Interviewer: What is the target?

Designer: It is an HNH domain-containing protein from Hahella, possibly just one domain of it, and the binder is a nanobody. Every structure and outcome here is a computed prediction, and nothing is measured in an assay.

Interviewer: Here are the sequences, each numbered sequentially rather than by an antibody scheme.

Target: MLDSERNYPRDIDGCQLCRRDVPSLTRHHLIPKTLHGKKNIRRQYDRDYLNKAIVWVCRPCHSFIHGLKSESELATYYNSLESLRALPEVQEFAQWLGSKPAGFSPKKKLRKKGG

Starting nanobody: QVQLQESGGGTVQPGGSLKLSCSAAPETASLIARMGWFRQAPGQEREFVAGIVLSVDYTYYADSVKGRFTISRDNAMNAVYLQMNSVKAEDTAVYYCAAALVVPNLSSEEGFDYWGQGTQVTVSS

Co-folded model of the target and the binder:
């Protein structure tokens, strides 16, 4: 794929979870944006970090991690690319999705929910 | 348990350069979210020098070293480096590598969980 057809930086080699080489990625803030105004978050992180700590993921992977974990859990326990990649559910989903063509988009949510 | 090994300390003339290294054991390196350098001069409290959040390559520095020191990483070697340029007498200190399993508290000692033994840097004419 040509660099001029991508909406993400040149040093990003496709989705950072499923690894597919796709033309369009979304920005996942490692500390979800809705929490940037919380006092405990602002005490722990400067605003420059909060705004710049982004990983690039395809829309299905982005939807999957938000369906899997709450924003509070993401901010507290899964606030790095490494911690997201270490989740068994993410590994399973990302490997499955990574076998699909770039244009493939799951039509249904692919996460477990209790109860 | 993360284990850190510093190297590269020594004596350097004012205005000179020195490169410090810190490596993590391969089996625990994947657990590390953030690494940094602190330093302690005799009679002083330990102070933050530089840090890097590994997953996003976000680097940050104490004001006293901005423009002179650069932190970088080598993922293949599980290593982080501190390139010290234009060194001054005030940079003389024991330099400590530190690692954190989580990102918060970017520049405080409390934000880092594991520490190296320290390596001496001496800036002298």
């Amino acid at each position: 794929m040509l660099d001029s057809e991508r909406n993400y930086p040149r040093d990003i080699d496709g989705c950072q979870l499923c690894r597919r080489d796709v033309p369009s990625l979304t920005r996942h803030h490692l500390i979800p944006k809705t929490l940037h105004g919380k006092k405990n978050i602002r005490r722990q992180y400067d605003r420059d970090y909060l705004n710049k700590a982004i990983v690039w993921v395809c829309r299905p992977c982005h939807s999957f991690i938000h369906g899997l974990k709450s924003e509070s859990e993401l901010a507290t326990y899964y606030n790095s690319l490494e911690s997201l990649r270490a989740l068994p559910e993410v590994q399973e989903f990302a490997q499955w999705l990574g076998s699909k063509p770039a244009g493939f988009s799951p039509k249904k949510k692919l996460r477990k929910k209790g109860g | 348990q993360v284990q850190l090994q510093e190297s590269g300390g020594g004596t350097v003339q004012p205005g000179g350069s020195l490169k410090l290294s810190c490596s993590a054991a391969p089996e625990t390196a994947s657990l590390i979210a953030r690494m940094g350098w602190f330093r302690q001069a005799p009679g002083q409290e330990r102070e933050f020098v530089a840090g890097i959040v590994l997953s996003v390559d976000y680097t940050y520095y104490a004001d006293s070293v901005k423009g002179r020191f650069t932190i970088s990483r080598d993922n293949a070697m599980n290593a982080v480096y501190l390139q010290m340029n234009s060194v001054k007498a005030e940079d003389t200190a024991v330099y400590y590598c530190a690692a954190a399993l989580v990102v918060p508290n970017l520049s405080s000692e409390e934000g880092f969980d594991y520490w190296g033994q320290g390596t001496q840097v001496t800036v002298s004419s």

Where does the nanobody sit?

Designer: On a patch of helices and loops around the target's Y49. From the binder's CDR2, V53 and Y58 rest against that tyrosine, Y58 hydrogen-bonds to the target's D48, and V56 meets the target's A53. From CDR3, V103 and L106 also lean on Y49, V103 and P104 cover the target's Y45, and P104 and N105 contact its Q44.

Interviewer: Each variant is compared with the parent, the best design so far. What does the substitution Y58H do?

Designer: It is computed to be unfavorable. The binder's tyrosine offers a hydroxyl to the target's D48 and a ring to Y49. Histidine is shorter and may not manage both jobs, though the variant has no reliable pose to inspect.

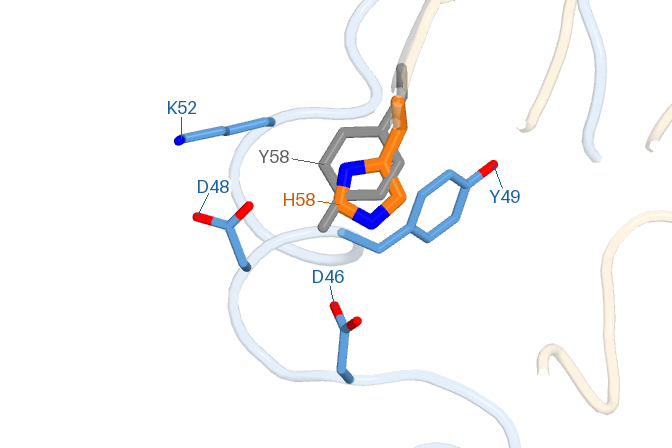
Y58H beside target D48 and Y49, with the old side chain gray, the new one orange and target residues blue. Here and below, any dashes link polar atoms that lie close in one sampled model; some don't hold up in repeat predictions, and the text doesn't count them.

Interviewer: And Y58W together with L106I?

Designer: The pair comes out unfavorable too. Both original residues lie against the target's Y49, so this changes its cover from CDR2 and CDR3 at once. The pose becomes uncertain, and either substitution could be responsible.

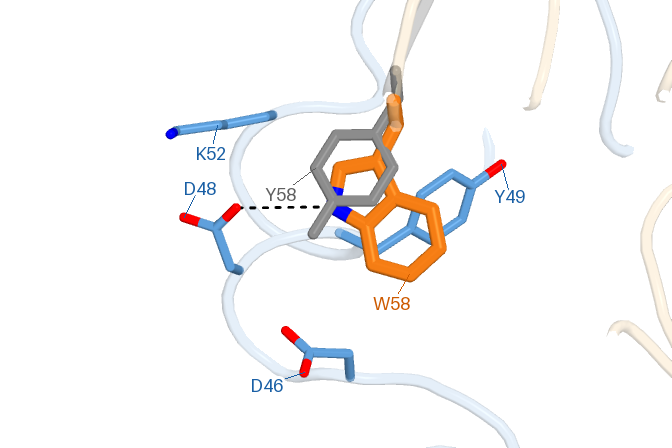
Y58W with target D46, D48, Y49 and K52.

Interviewer: What about Y58F with N105K?

Designer: The prediction is unfavorable, without a dependable pose. Phenylalanine keeps the ring but lacks the hydroxyl for the target's D48. The binder's N105 bonds to the target's Q44 through its backbone, which lysine could in principle do too. That makes the hydroxyl a suspect, but the pair cannot prove it.

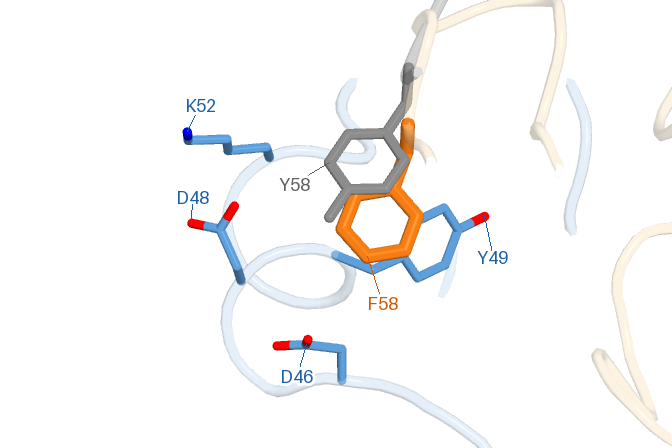
Y58F with target D46, D48, Y49 and K52.

Interviewer: How does S55V with Y58W fare?

Designer: Unfavorably, as computed. The binder's S55, in CDR2, only grazes the target's L30, S80, L81 and E82. Valine removes its hydroxyl while tryptophan enlarges position 58, and no clear placement emerges to separate their effects.

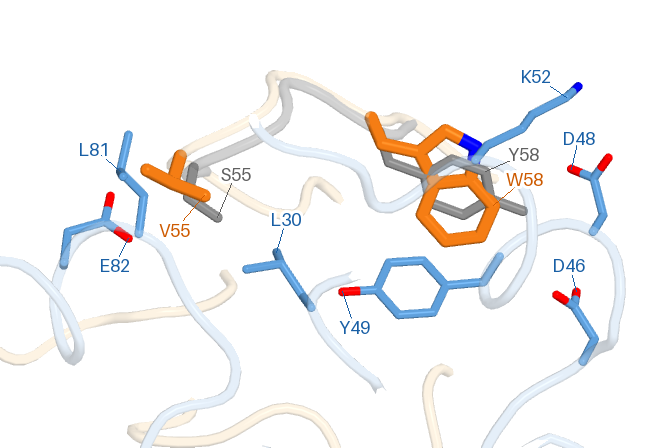
S55V and Y58W laid onto the parent's pose, near target D48, Y49, L81 and E82.

Interviewer: Suppose those positions take S55Y and Y58A.

Designer: That is computed to be unfavorable as well. Alanine gives up the ring and hydroxyl facing the target's Y49 and D48, while tyrosine adds bulk near its L81. The pose is again unresolved, so the blame is too.

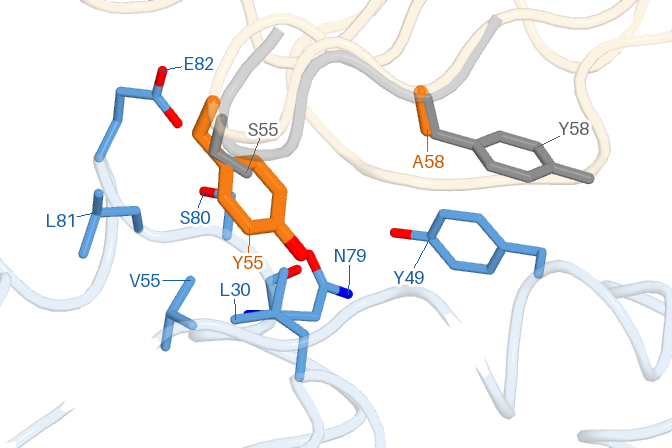
S55Y and Y58A laid onto the parent's pose, near target Y49, S80, L81 and E82.

Interviewer: And Y58W alone?

Designer: By itself it is predicted to be unfavorable, with no trustworthy pose, so it could account for both earlier tryptophan results. An aromatic ring is evidently insufficient. I infer that tyrosine's shape and hydroxyl position suit the target's D48 and Y49 together.

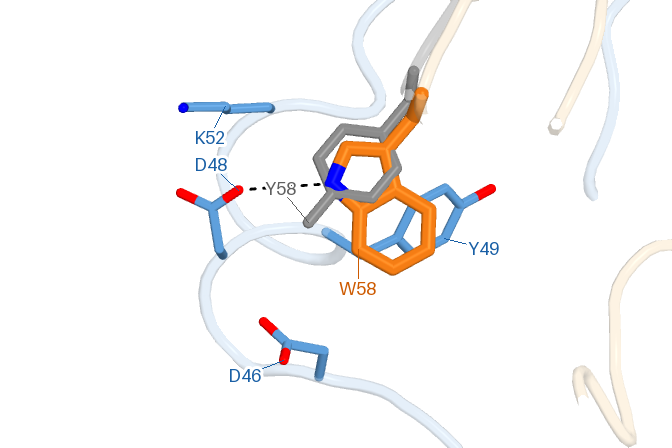
Y58W with target D46, D48, Y49 and K52.

Interviewer: What happens with L54Y in CDR2 and P104R in CDR3?

Designer: They are computed to be strongly favorable, and this variant becomes the parent. The new side chains touch little. Y54 brushes the target's E82, where leucine had no steady contact, and R104 only skims the target's Q44 and Y45, which proline packed against.

The neighbors change more. The binder's V103 trades its packing on Y45 for backbone hydrogen bonds to the target's Y45 and N79, and the binder's N105 gains a backbone hydrogen bond to Q44. Proline restricts the backbone, so removing it may let CDR3 settle differently, but neither substitution is tested alone.

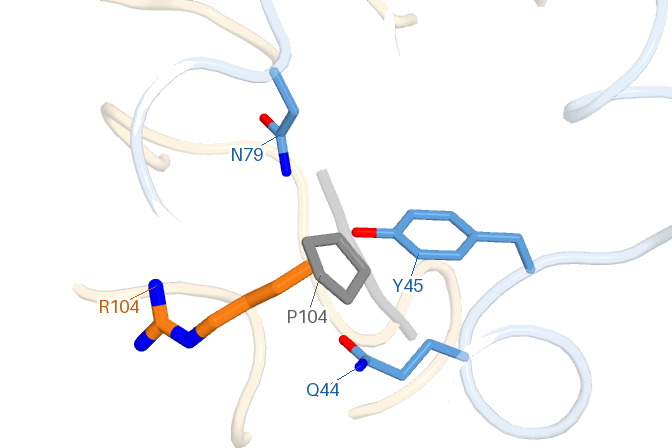
P104R with target Q44, Y45 and N79.

Interviewer: On that parent, what do V102I and R104H do?

Designer: They are computed to be neutral, so the parent stays. Isoleucine rests on the target's Y77 as valine does, and histidine skims Q44 and Y45 as arginine does, although the binder's N105 loses a backbone hydrogen bond to Q44. Arginine itself seems dispensable.

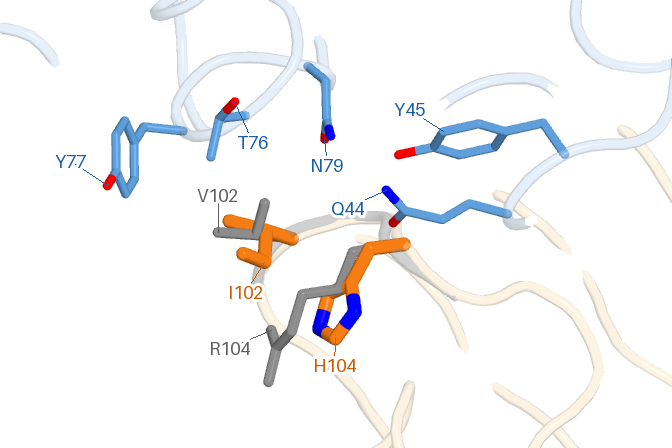
V102I and R104H with target Q44, Y45, T76, Y77 and N79.

Interviewer: What about S107G, further along CDR3?

Designer: The predicted effect is neutral, and it is not kept. Neither serine nor glycine has a lasting contact with the target, and glycine's extra flexibility brings no evident gain.

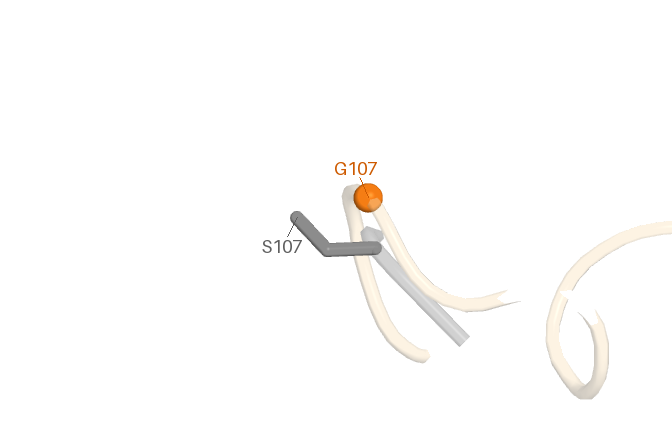
S107G, with no target residue close enough to draw.

Interviewer: And R34A, in CDR1?

Designer: That is computed to be favorable and is carried forward. The contacts don't explain it, since neither residue steadily touches the target. Removing a long, charged side chain might affect how the binder's loops sit, but that is conjecture.

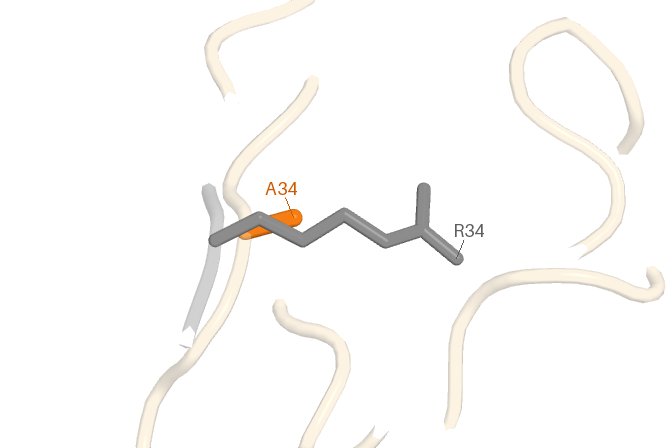
R34A, with no target residue close enough to draw.

Interviewer: What does L101F in CDR3 do, combined with S107G?

Designer: The combination is predicted to be favorable, and both substitutions join the parent. F101 just reaches the target's S80, where leucine had no steady contact, and G107 stays clear. The binder's Y58 also loses a hydrogen bond that the previous parent makes to the target's D46, so the contacts hardly explain the gain. S107G's neutrality on an earlier parent points toward the phenylalanine, without settling it.

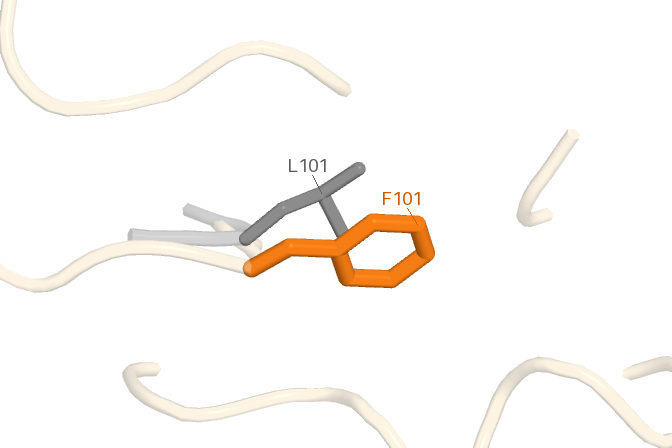
L101F, with no target residue close enough to draw.

Interviewer: How about V102I with L106M?

Designer: They compute as neutral and are not kept. In this parent V102 lightly touches the target's T76, Y77 and N79, whereas isoleucine packs against Y77. Methionine preserves leucine's backbone bond to the target's Q44 and its contact with Y45 and Y49, as suits a flexible hydrophobic chain. The binder's V103 also regains packing on Y45, yet the added contact brings no predicted benefit.

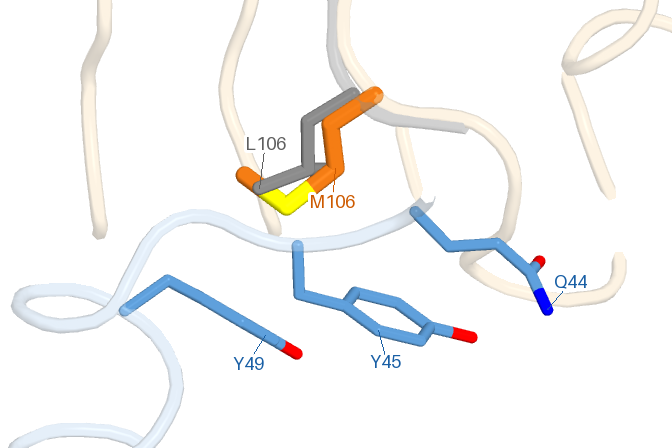
L106M with target Q44, Y45 and Y49.

Interviewer: And Y54N with L106Y?

Designer: Here the computed outcome is unfavorable. N54 brushes the target's E82 just as tyrosine does. Y106 still lies against the target's Y45 and Y49 and gains a hydrogen bond to D46, but leucine's backbone-to-backbone bond with Q44 is gone. The larger ring may displace the loop, although the smaller residue at 54 could also contribute.

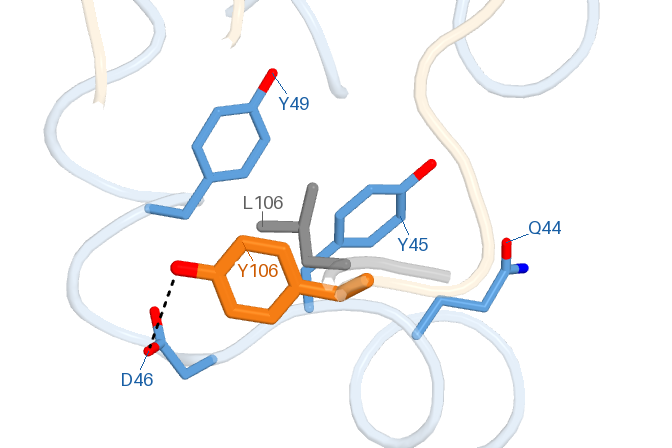
L106Y with target Q44, Y45, D46 and Y49.

Interviewer: What does V102H do alone?

Designer: It is computed to be unfavorable, even though histidine packs against the target's Y77, which valine only grazes. Isoleucine makes that contact in neutral variants, so touching Y77 is not the evident problem. This position may prefer a branched, nonpolar side chain to a polar ring.

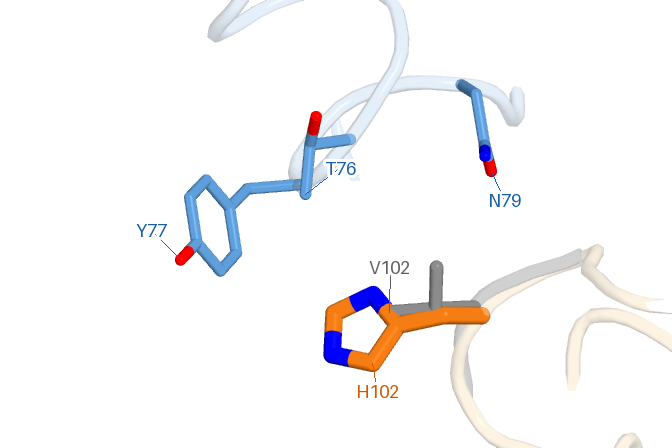
V102H with target T76, Y77 and N79.

Interviewer: And E109P, in CDR3?

Designer: The prediction is essentially unchanged, so the parent stands. Neither residue makes steady contact with the target, and this part of the loop appears to tolerate losing a charge and gaining a rigid residue.

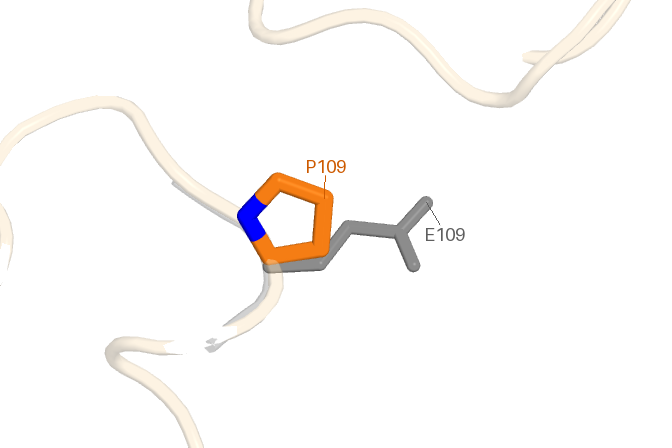
E109P, with no target residue close enough to draw.

Interviewer: What comes of Y54F with L106I?

Designer: A neutral computed result, and neither is adopted. F54 still brushes the target's E82, suggesting that the hydroxyl at 54 matters little. I106 gives up packing on the target's Y49 but keeps Y45 and the backbone bond to Q44. That bond may matter more than covering both tyrosines.

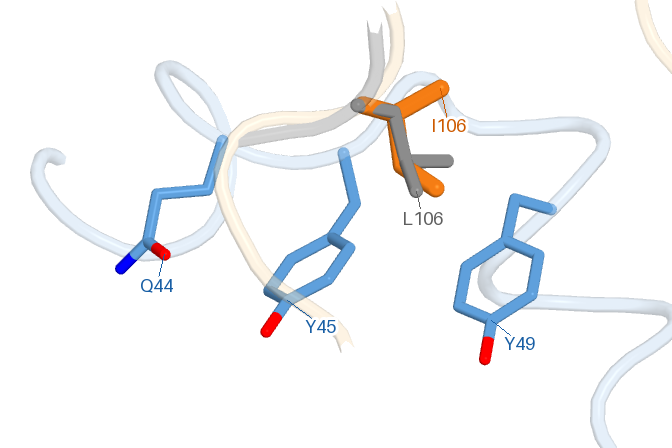
L106I with target Q44, Y45 and Y49.

Interviewer: How do Y58W and L106I fare on the current parent?

Designer: They are computed to be strongly unfavorable. In this parent, Y58 hydrogen-bonds to the target's D48 and nestles against D48, Y49 and K52, while L106 holds Q44, Y45 and Y49. The variant has no reliable pose. Since L106I is tolerated alongside Y54F, and Y58W alone is unfavorable on the starting design, tryptophan is the likelier cause.

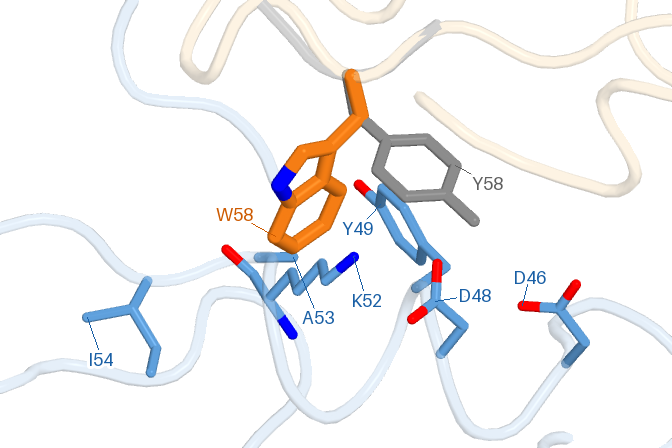
Y58W laid onto the parent's pose, near target D48, Y49, K52 and A53.

Interviewer: What about V103F?

Designer: It comes out unfavorable in the prediction. Phenylalanine keeps valine's backbone bonds to the target's Y45 and N79 and its packing on Y49, and adds packing on Y45. Meanwhile the binder's L106 loses its own contact with Y45. I infer that the ring crowds its neighbor off that tyrosine.

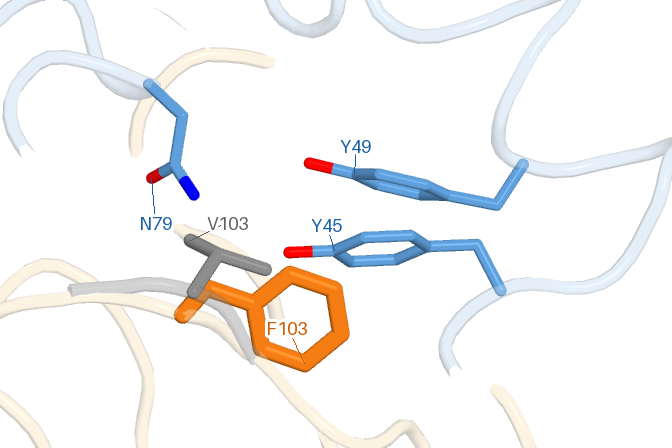
V103F with target Y45, Y49 and N79.

Interviewer: And S55I with Y58V?

Designer: The pair is computed to be strongly unfavorable, and the pose becomes uncertain. In this parent, S55 sits against the target's L81 and hydrogen-bonds to both its backbone and E82. Isoleucine has no hydroxyl to offer there, and valine lacks the ring and hydroxyl that Y58 presents to the target's Y49 and D48. Both polar contacts are plausible losses, but their shares cannot be separated.

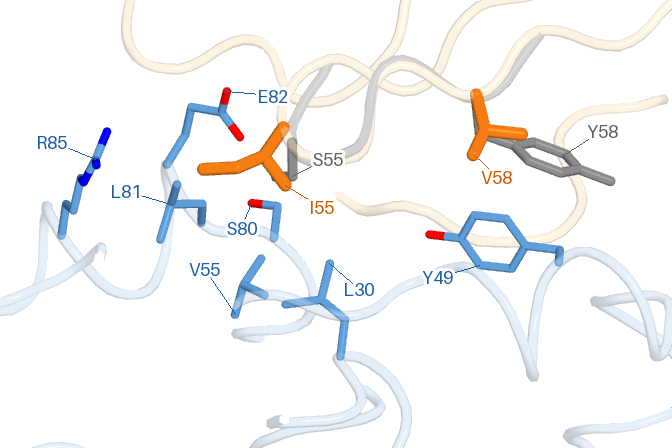
S55I and Y58V laid onto the parent's pose, near target Y49, L81, E82 and R85.

Interviewer: Which design is best overall?

Designer: The one carrying R34A, L54Y, L101F, P104R and S107G. It is computed to be far more favorable than the start, with a confidently predicted interface.

Its sequence is: QVQLQESGGGTVQPGGSLKLSCSAAPETASLIAAMGWFRQAPGQEREFVAGIVYSVDYTYYADSVKGRFTISRDNAMNAVYLQMNSVKAEDTAVYYCAAAFVVRNLGSEEGFDYWGQGTQVTVSS

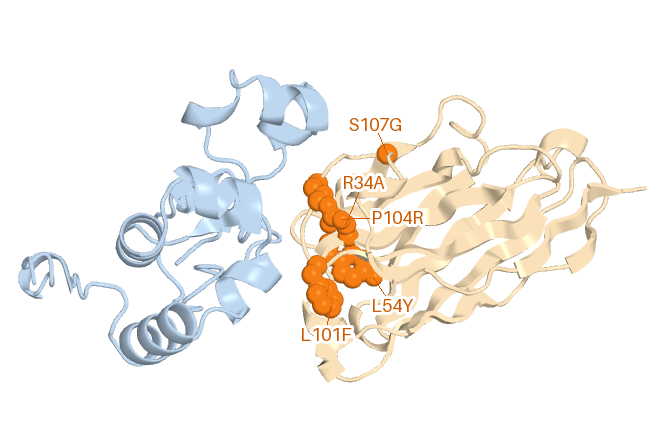
The whole final complex, with the target pale blue, the binder pale orange and side chains that differ from the start as orange spheres.

Interviewer: So what does this target want from a binder?

Designer: The predictions favor surrounding the target's Y49 with the binder's V53, Y58, V103 and L106, with V56 against the target's A53 and hydrogen bonds around the edge. In CDR2, they favor tyrosine at 58, whose hydroxyl reaches the target's D48. Every variant replacing it is unfavorable. Serine at 55 suits the target's L81 and E82, though it is never changed alone.

In CDR3, they favor a backbone that bonds to the target's Y45 and N79 from position 103, and to its Q44 from 105 and 106. That goes with a compact valine at 103, leucine or a similar nonaromatic hydrophobic residue at 106, valine or isoleucine at 102, and probably no proline at 104. Alanine is favored over arginine at 34. Aromatic residues at 54 and 101 accompany gains, though only in paired substitutions.

The predictions argue against replacing Y58, putting histidine at 102 or phenylalanine at 103, and possibly against tyrosine at 106. Those CDR3 rings each add a contact, yet their variants are computed to be unfavorable, so a new contact alone is a poor reason to keep a substitution.